User: The target is a carboxypeptidase regulatory-like domain-containing protein from Blastopirellula: MYIEKSPRPAPWSPLAWVCLATIPWAAVGCFSEPSRYPPTVPVTGVVTHNGEPLADAMLMFQGVDKEHGAVARTDATGNFRLTTYVAGDGAEVGSYEVAVVKYEAAPTDLPDGVSPPLKSLLPVRYSKAKTSGLTATIGPEGNALTFDLQ

My starting minibinder is: MKEKFKEILIKGFKKLVEKASKSYDEEFIEEAEKKLEEIEKAGDEELARRFKSFLFFLYDAIEDDEEDESSKNYIAYLFEEYIR

In silico complex, binder last:
């Protein structure tokens, strides 16, 4: 009487299921929602005006291709984080022209078709990319920007 | 993307094209008309992706005179509402 090890069943082997089980740990890391937008990288920065943190200012980043843009608002310390598609997602890699605006608070009830009489709190040259002199180049990582306005 | 913002972009670009036609800047007129056509044809995903760029173009194109200052202020208000 002899006992031989049976050959491994090839076509429906339980070992194929074991190999599939080792993949789920990688799939857990792919839990994030698929993006319908081009990839972005985090971008942060700080804005000063005459050496003082510029709070509550809006930054407008327009890609040099004129096809996309990013925006941010500075906090009380003059710090900001860019948003392109999803809050805080940063910006697409590339070169940007930058404008910075800070207006007086608008009236709270605005009728349709009535423009608020906003007064700029910055030199108006910063409100346009062509006059601001502000640019940024966003790389794949390490994007921390500084804008020193006068 | 809210439909009110698309309508505002269209109105703003139509006004820009009308004003630019009086300036004889043919290259700028062509660019503005192209962007107006793109806005009118764009689906929701394209508009969400490009909305800020369209507003930036409008804002940058407005002159700093007294009549245009009201339009510029309104566009700045729309930037504030959109990014919230």

What does the site look like?

Reply: The target offers strands carrying Met58, Met60, Val71 and Arg73, loops bearing His68 and Tyr85, and a long, proline-rich loop from Tyr103 to Leu118. Everything said here about binding comes from computed structures and outcomes, not measurements.

User: What do R50A, F56M and S70A do?

Reply: Together they are predicted to be deleterious. They trim side chains in binder helices 3 and 4, but neither this variant nor the start docks reliably, so contacts cannot explain why. The start remains the working design.

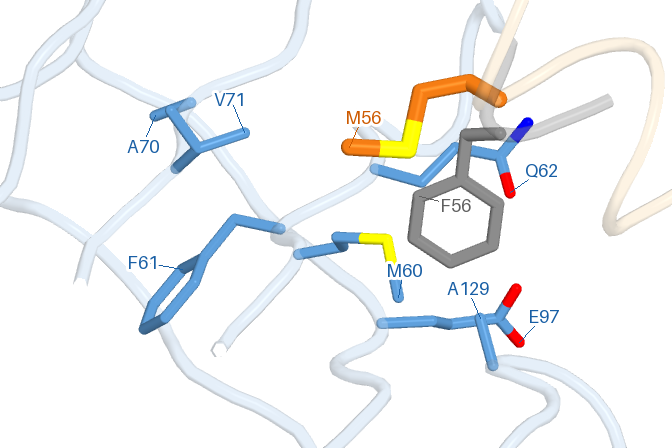
F56M near target Met60, Phe61 and Val71, with the old side chain gray, the new one orange and target residues blue. The close-ups each come from a single predicted structure, whose polar contacts are dashed; the description keeps to bonds found in a majority of the models.

User: And G12R with E63A?

Reply: This pair is predicted to be deleterious and is dropped. Helix 1 gains an arginine and a binder loop loses an acid, yet the placement stays too uncertain to interpret.

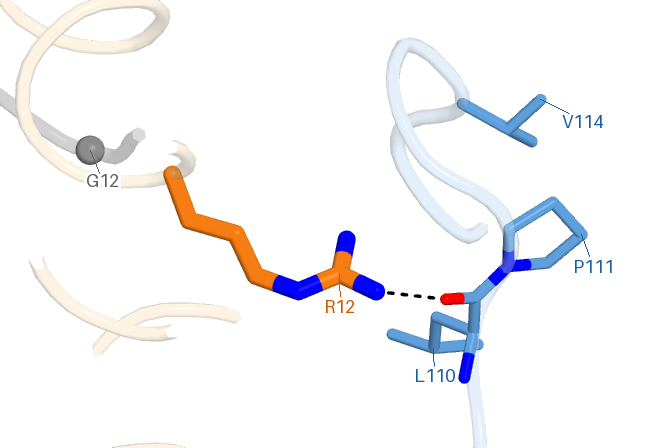
G12R near target Leu110, Pro111 and Val114, with the earlier binder overlaid on the variant's pose.

User: What about G12R, S70N and E80G?

Reply: These are predicted to be strongly beneficial, and the variant becomes the working design. A well-defined complex appears. Binder Arg12, offering donors that glycine lacks, hydrogen-bonds to target Ser115 and the backbone of Leu110, Pro111, Asp112 and Val114. In helix 4, Asn70 rests against target Ser115, and the Gly80 backbone bonds to target Arg73. G12R did not help alongside E63A, so the credit belongs to the combination.

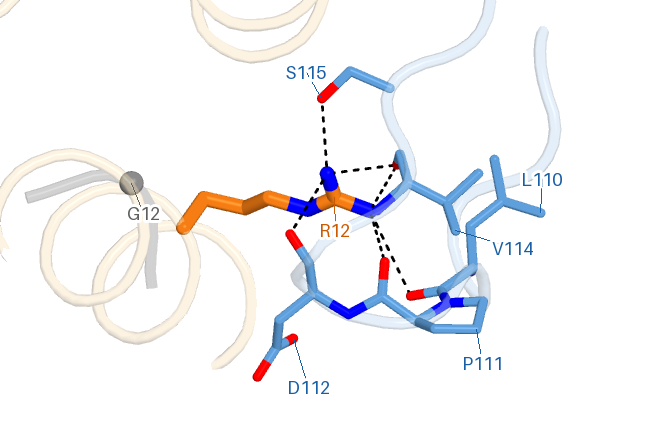
G12R beside target Leu110, Pro111, Asp112, Val114 and Ser115, with the earlier binder overlaid on the new pose.

User: How do D60N and Y77R fare?

Reply: They are predicted to be strongly deleterious and are discarded. Binder Asp60, in helix 3, had a salt bridge to target Lys66. Binder Tyr77, in helix 4, lay against target Tyr103, Ala105, Ala106 and Leu118, bonding to the Ala106 backbone. Reliable docking disappears, perhaps because arginine suits that largely nonpolar patch poorly, though the lost bridge may contribute.

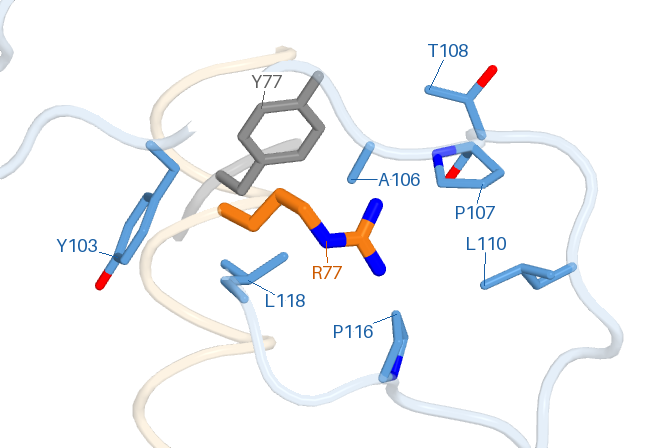
Y77R near target Tyr103, Ala106 and Leu118, with the variant overlaid on the earlier pose.

User: Suppose I make I8Q, F56S and F79M?

Reply: The set is predicted to be highly deleterious, so the working design stands. In helix 3, binder Phe56 covered target Met60, Phe61, Gly69 and Val71, whereas serine only bonds to Gln62. In helix 4, Met79 keeps target Met58 but loses Val71. Binder Gln8, in helix 1, turns a glancing contact with target Thr108 into a backbone hydrogen bond. The new polar bonds probably cannot replace the lost hydrophobic cover.

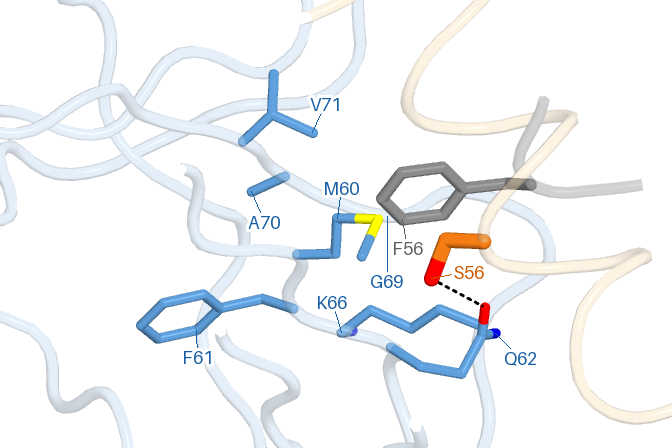
F56S beside target Met60, Phe61, Gln62 and Val71.

User: And R12Q, E45Y and Y74E?

Reply: Predicted to be strongly deleterious, these are left behind. The variant has no dependable placement. Gone are binder Arg12's hydrogen bonds and the hold of Tyr74, in helix 4, on target Ser115, Pro116 and the Pro107 backbone. Binder Glu45, in helix 3, had no lasting target contact, so the two edits facing the long loop are likelier causes.

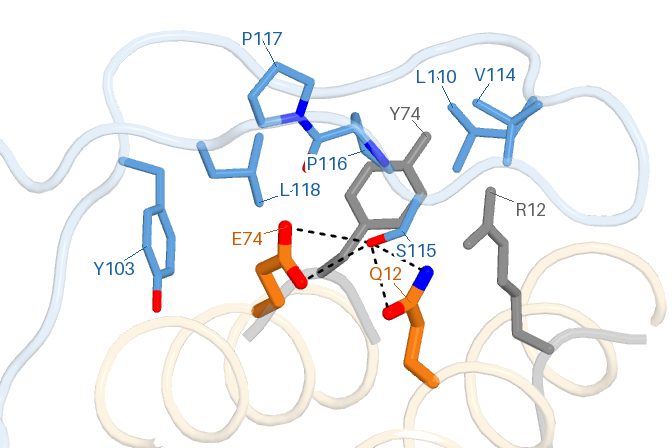
Y74E and R12Q near target Leu110, Val114, Ser115 and Pro116.

User: What happens with R49F and S53D?

Reply: These helix 3 edits are predicted to be beneficial and join the working design. Binder Arg49 had bonded to target Tyr37 and the Tyr85 backbone. Phe49 instead nestles against target His68 and Tyr85, while binder position 53, previously without a stable partner, now bonds to His68. An aromatic ring beside an acceptor plausibly suits these rings, although neither edit is tested alone.

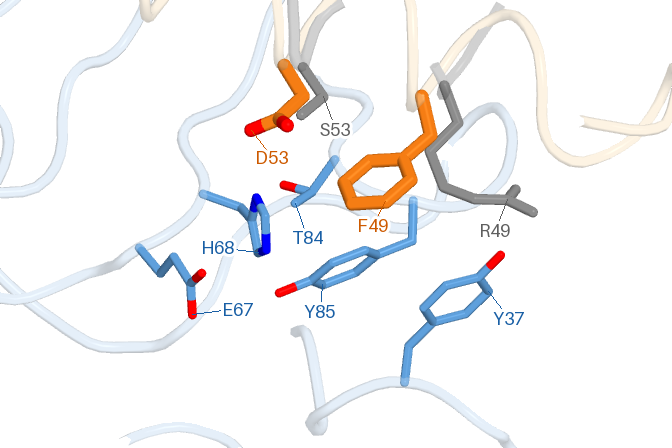
R49F and S53D near target Tyr37, His68 and Tyr85.

User: How about N73Q and A76T?

Reply: The pair is predicted to be neutral and is not kept. In helix 4, binder Gln73 leans on target Tyr103, which asparagine only grazed, and Thr76 meets target Met60, where alanine brushed Met58. The added bulk brings no evident gain.

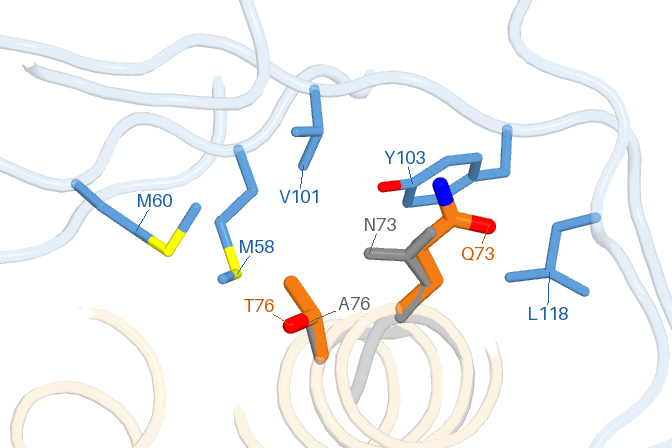
N73Q and A76T near target Met58, Met60 and Tyr103.

User: And N70S with S71D?

Reply: They are predicted to be neutral, leaving the working design unchanged. In helix 4, binder Ser70 gives up most of asparagine's contact with target Ser115, Pro116 and Pro117, while Asp71 bonds to Ser115, which serine merely skimmed. The effects may cancel.

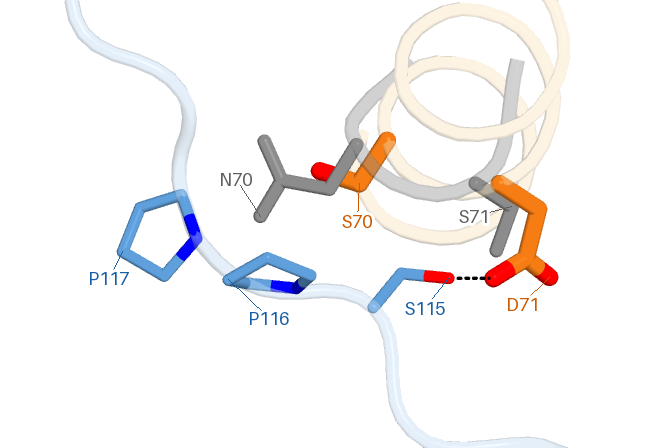
N70S and S71D beside target Ser115, Pro116 and Pro117.

User: What do I8L and Y74R do?

Reply: Both are carried forward, as the pair is predicted to be beneficial. Binder Leu8 settles against target Thr108, which isoleucine hardly reached. Binder Arg74 keeps tyrosine's bond to the target Pro107 backbone, adds one to Pro116, and trades contact with Leu110 for Leu118. Proline carbonyls accept hydrogen bonds, so arginine's donors may suit this loop, though Leu8 could share the credit.

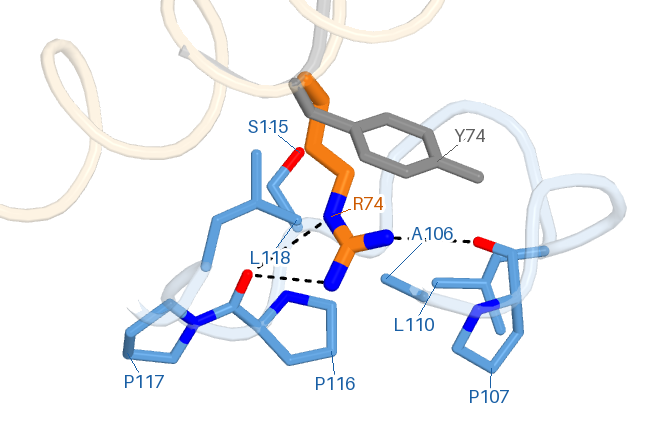
Y74R beside target Pro107, Ser115, Pro116 and Leu118.

User: What of K52N, E69Q and R84E?

Reply: This variant is predicted to be strongly deleterious and is set aside. In helix 3, binder Lys52 stretched across target Gly69, Ala70, Val71 and Thr84; the shorter asparagine makes backbone bonds but loses that packing. Binder Gln69, in helix 4, forfeits a salt bridge to target Lys128. The binder's terminal Glu84 swaps a bridge to target Asp56 for one to Arg73. Helix 1 also leaves target Thr108, so several losses may add up.

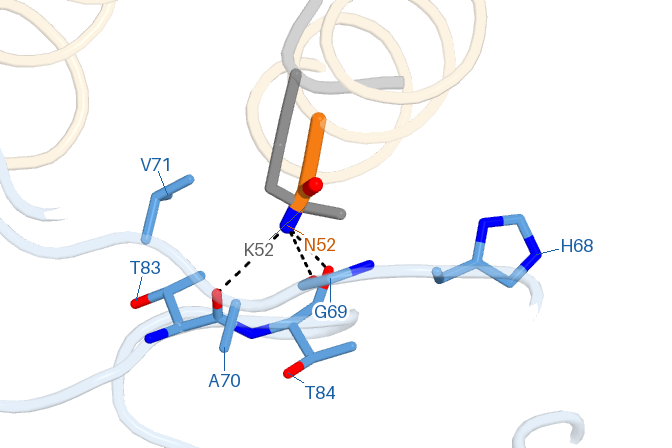
K52N near target Gly69, Ala70, Val71 and Thr84.

User: And R12H, F56L and R74Q?

Reply: The trio is predicted to be highly deleterious and is not adopted. Binder His12 loses arginine's hydrogen bonds and only grazes target Ser115, Gln74 loses the bond to target Pro107, and helix 1 lets go of target Thr108. Binder Leu56 still covers target Met60 and Val71, though not Phe61. A looser grip on the long loop seems the likeliest cause.

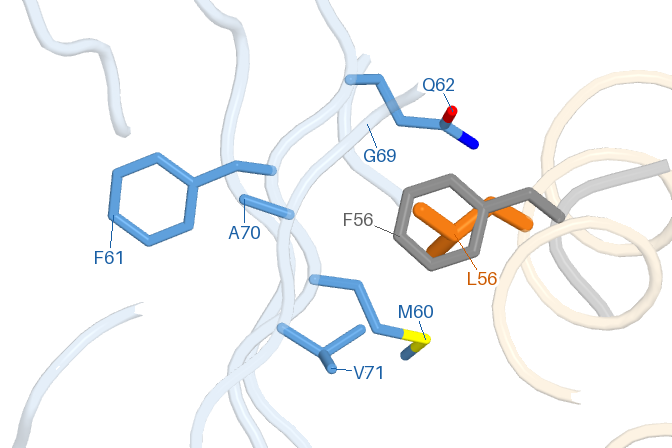
F56L beside target Met60, Phe61, Gln62 and Val71.

User: How do K4R and K15R compare?

Reply: These helix 1 edits are predicted to be neutral, so the lysines stay. Binder Arg4 exchanges a bond to target Thr108 for a salt bridge to Asp109, and Arg15 keeps target Asp112 but loses Gly113. Either basic residue seems acceptable.

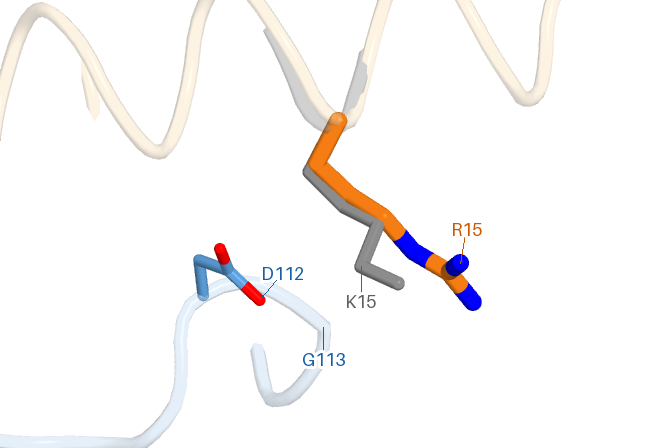
K15R beside target Asp112 and Gly113.

User: What about L8I, R12Q and D60N?

Reply: They are predicted to be deleterious and are dropped. Binder Ile8 still meets target Thr108, and Asn60 bonds to target Gln62, which aspartate only brushed. Binder Gln12, however, keeps none of arginine's contacts. That probably outweighs new salt bridges from binder Lys11 and Lys15 to target Asp112.

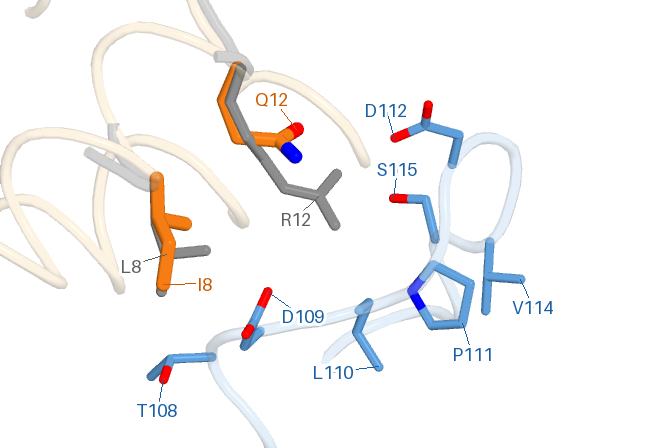
R12Q and L8I near target Thr108, Pro111, Asp112, Val114 and Ser115.

User: And K15R with F56L?

Reply: This combination is predicted to be neutral, and the working design stays. Binder Arg15 sits more loosely on target Asp112 and Gly113. Binder Leu56 loses target Phe61 but retains Met60, Gln62, Gly69 and Val71. Leucine thus appears adequate, which points to R12H or R74Q in the earlier F56L variant.

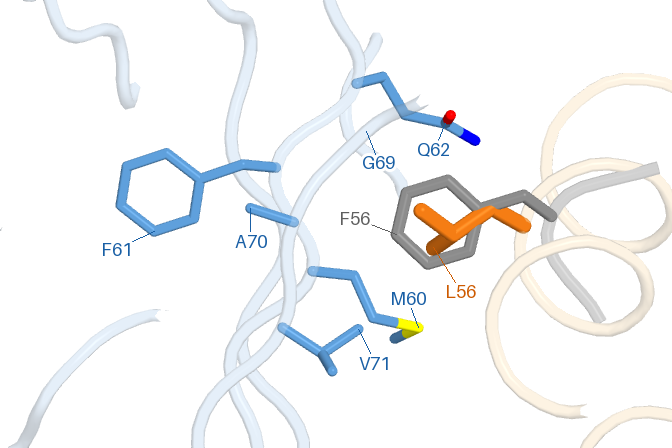
F56L near target Met60, Gln62, Gly69 and Val71.

User: What comes of F49L and N73D?

Reply: The pair is predicted to be deleterious and is not retained. Binder Leu49 keeps target Tyr85 but trades His68 for Tyr37, while Asp73 bonds to target Tyr103 just as asparagine does here. Binder Arg12 also loses its bonds to the target backbone. Either loss could matter, and the local contacts do not explain the distant one.

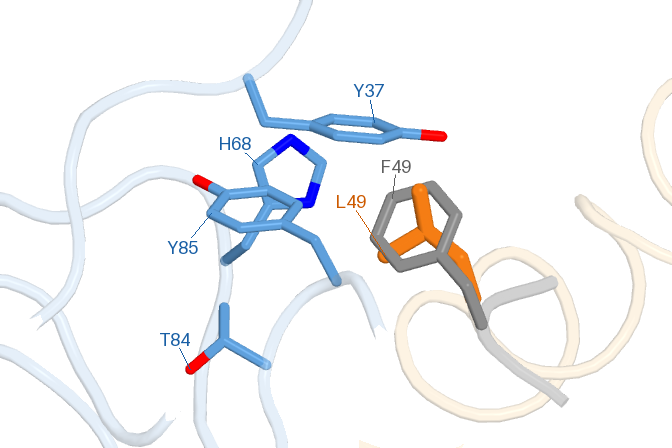
F49L near target Tyr37, His68 and Tyr85.

User: And R12K with K72Y?

Reply: These are predicted to be strongly deleterious, so neither is kept. Binder Lys12 bonds to target Ser115 but loses the backbone of Pro111, Asp112 and Val114. In helix 4, Tyr72 just reaches target Met60, where lysine had no regular partner. The binder shifts, and helix 1 leaves target Thr108. Positive charge alone apparently cannot replace arginine's branched donors, although Tyr72 may contribute.

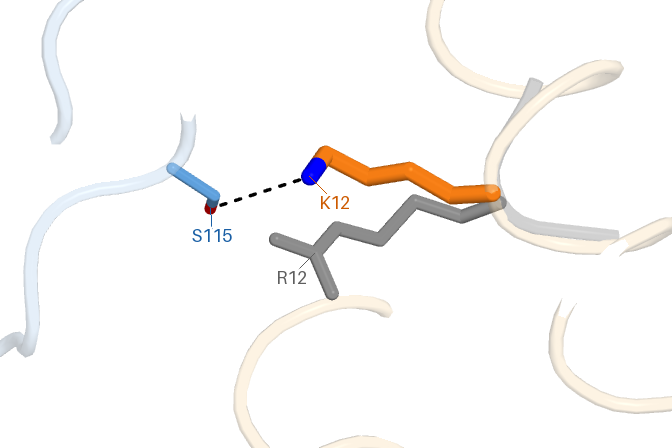
R12K near target Ser115, with the earlier binder overlaid on the new pose.

User: How do S71A, F79V and E81K fare?

Reply: These helix 4 edits are predicted to be highly deleterious and are discarded. Binder Ala71 loses a faint contact with target Ser115, Val79 keeps target Met58 but loses Val71, and Lys81 replaces a salt bridge to target Arg73 with a like charge. Reduced hydrophobic cover and repulsion are both plausible causes.

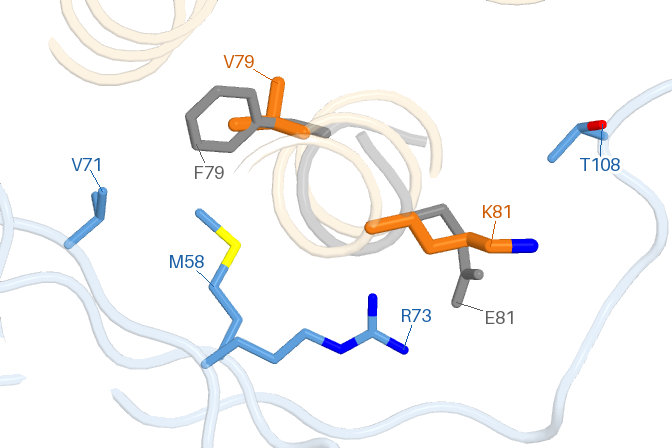
F79V and E81K near target Met58, Val71 and Arg73.

User: Which design is best overall?

Reply: The working design with I8L, G12R, R49F, S53D, S70N, Y74R and E80G is predicted to bind far better than the start, with a confidently modelled interface: MKEKFKELLIKRFKKLVEKASKSYDEEFIEEAEKKLEEIEKAGDEELAFRFKDFLFFLYDAIEDDEEDENSKNRIAYLFGEYIR

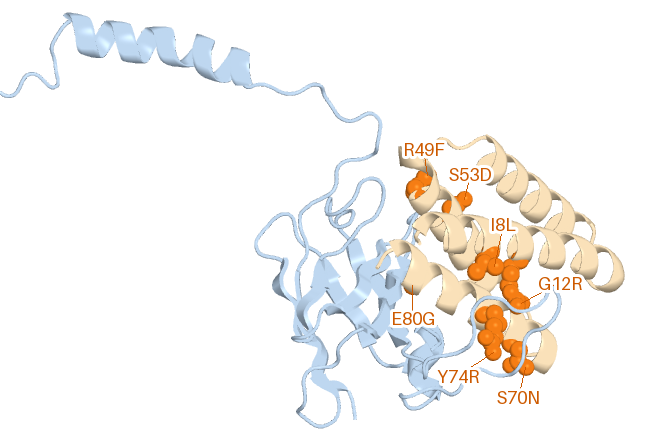
The whole final complex, with the target pale blue, the binder pale orange and side chains differing from the start as orange spheres.

User: So what does this target want from a binder?

Reply: The predictions favor gripping the long loop while covering the hydrophobic strand surface, though every inference comes from grouped edits. On the loop, they favor arginines at binder positions 12 and 74 to bond to the target backbone, Leu8 against target Thr108, and Tyr77 against target Tyr103 and Leu118.

On the strands, they favor phenylalanine or leucine at binder position 56, Phe79 over target Met58 and Val71, and the long chain of Lys52. Binder Phe49 and Asp53 suit target His68, while Glu69 and Glu81 complement target Lys128 and Arg73. Gly80 bonds to that arginine through its backbone.

The predictions disfavor variants that replace binder Arg12, even with lysine, or put serine at 56, smaller side chains at 52 or 79, glutamate or glutamine at 74, or positive charge at 77 or 81.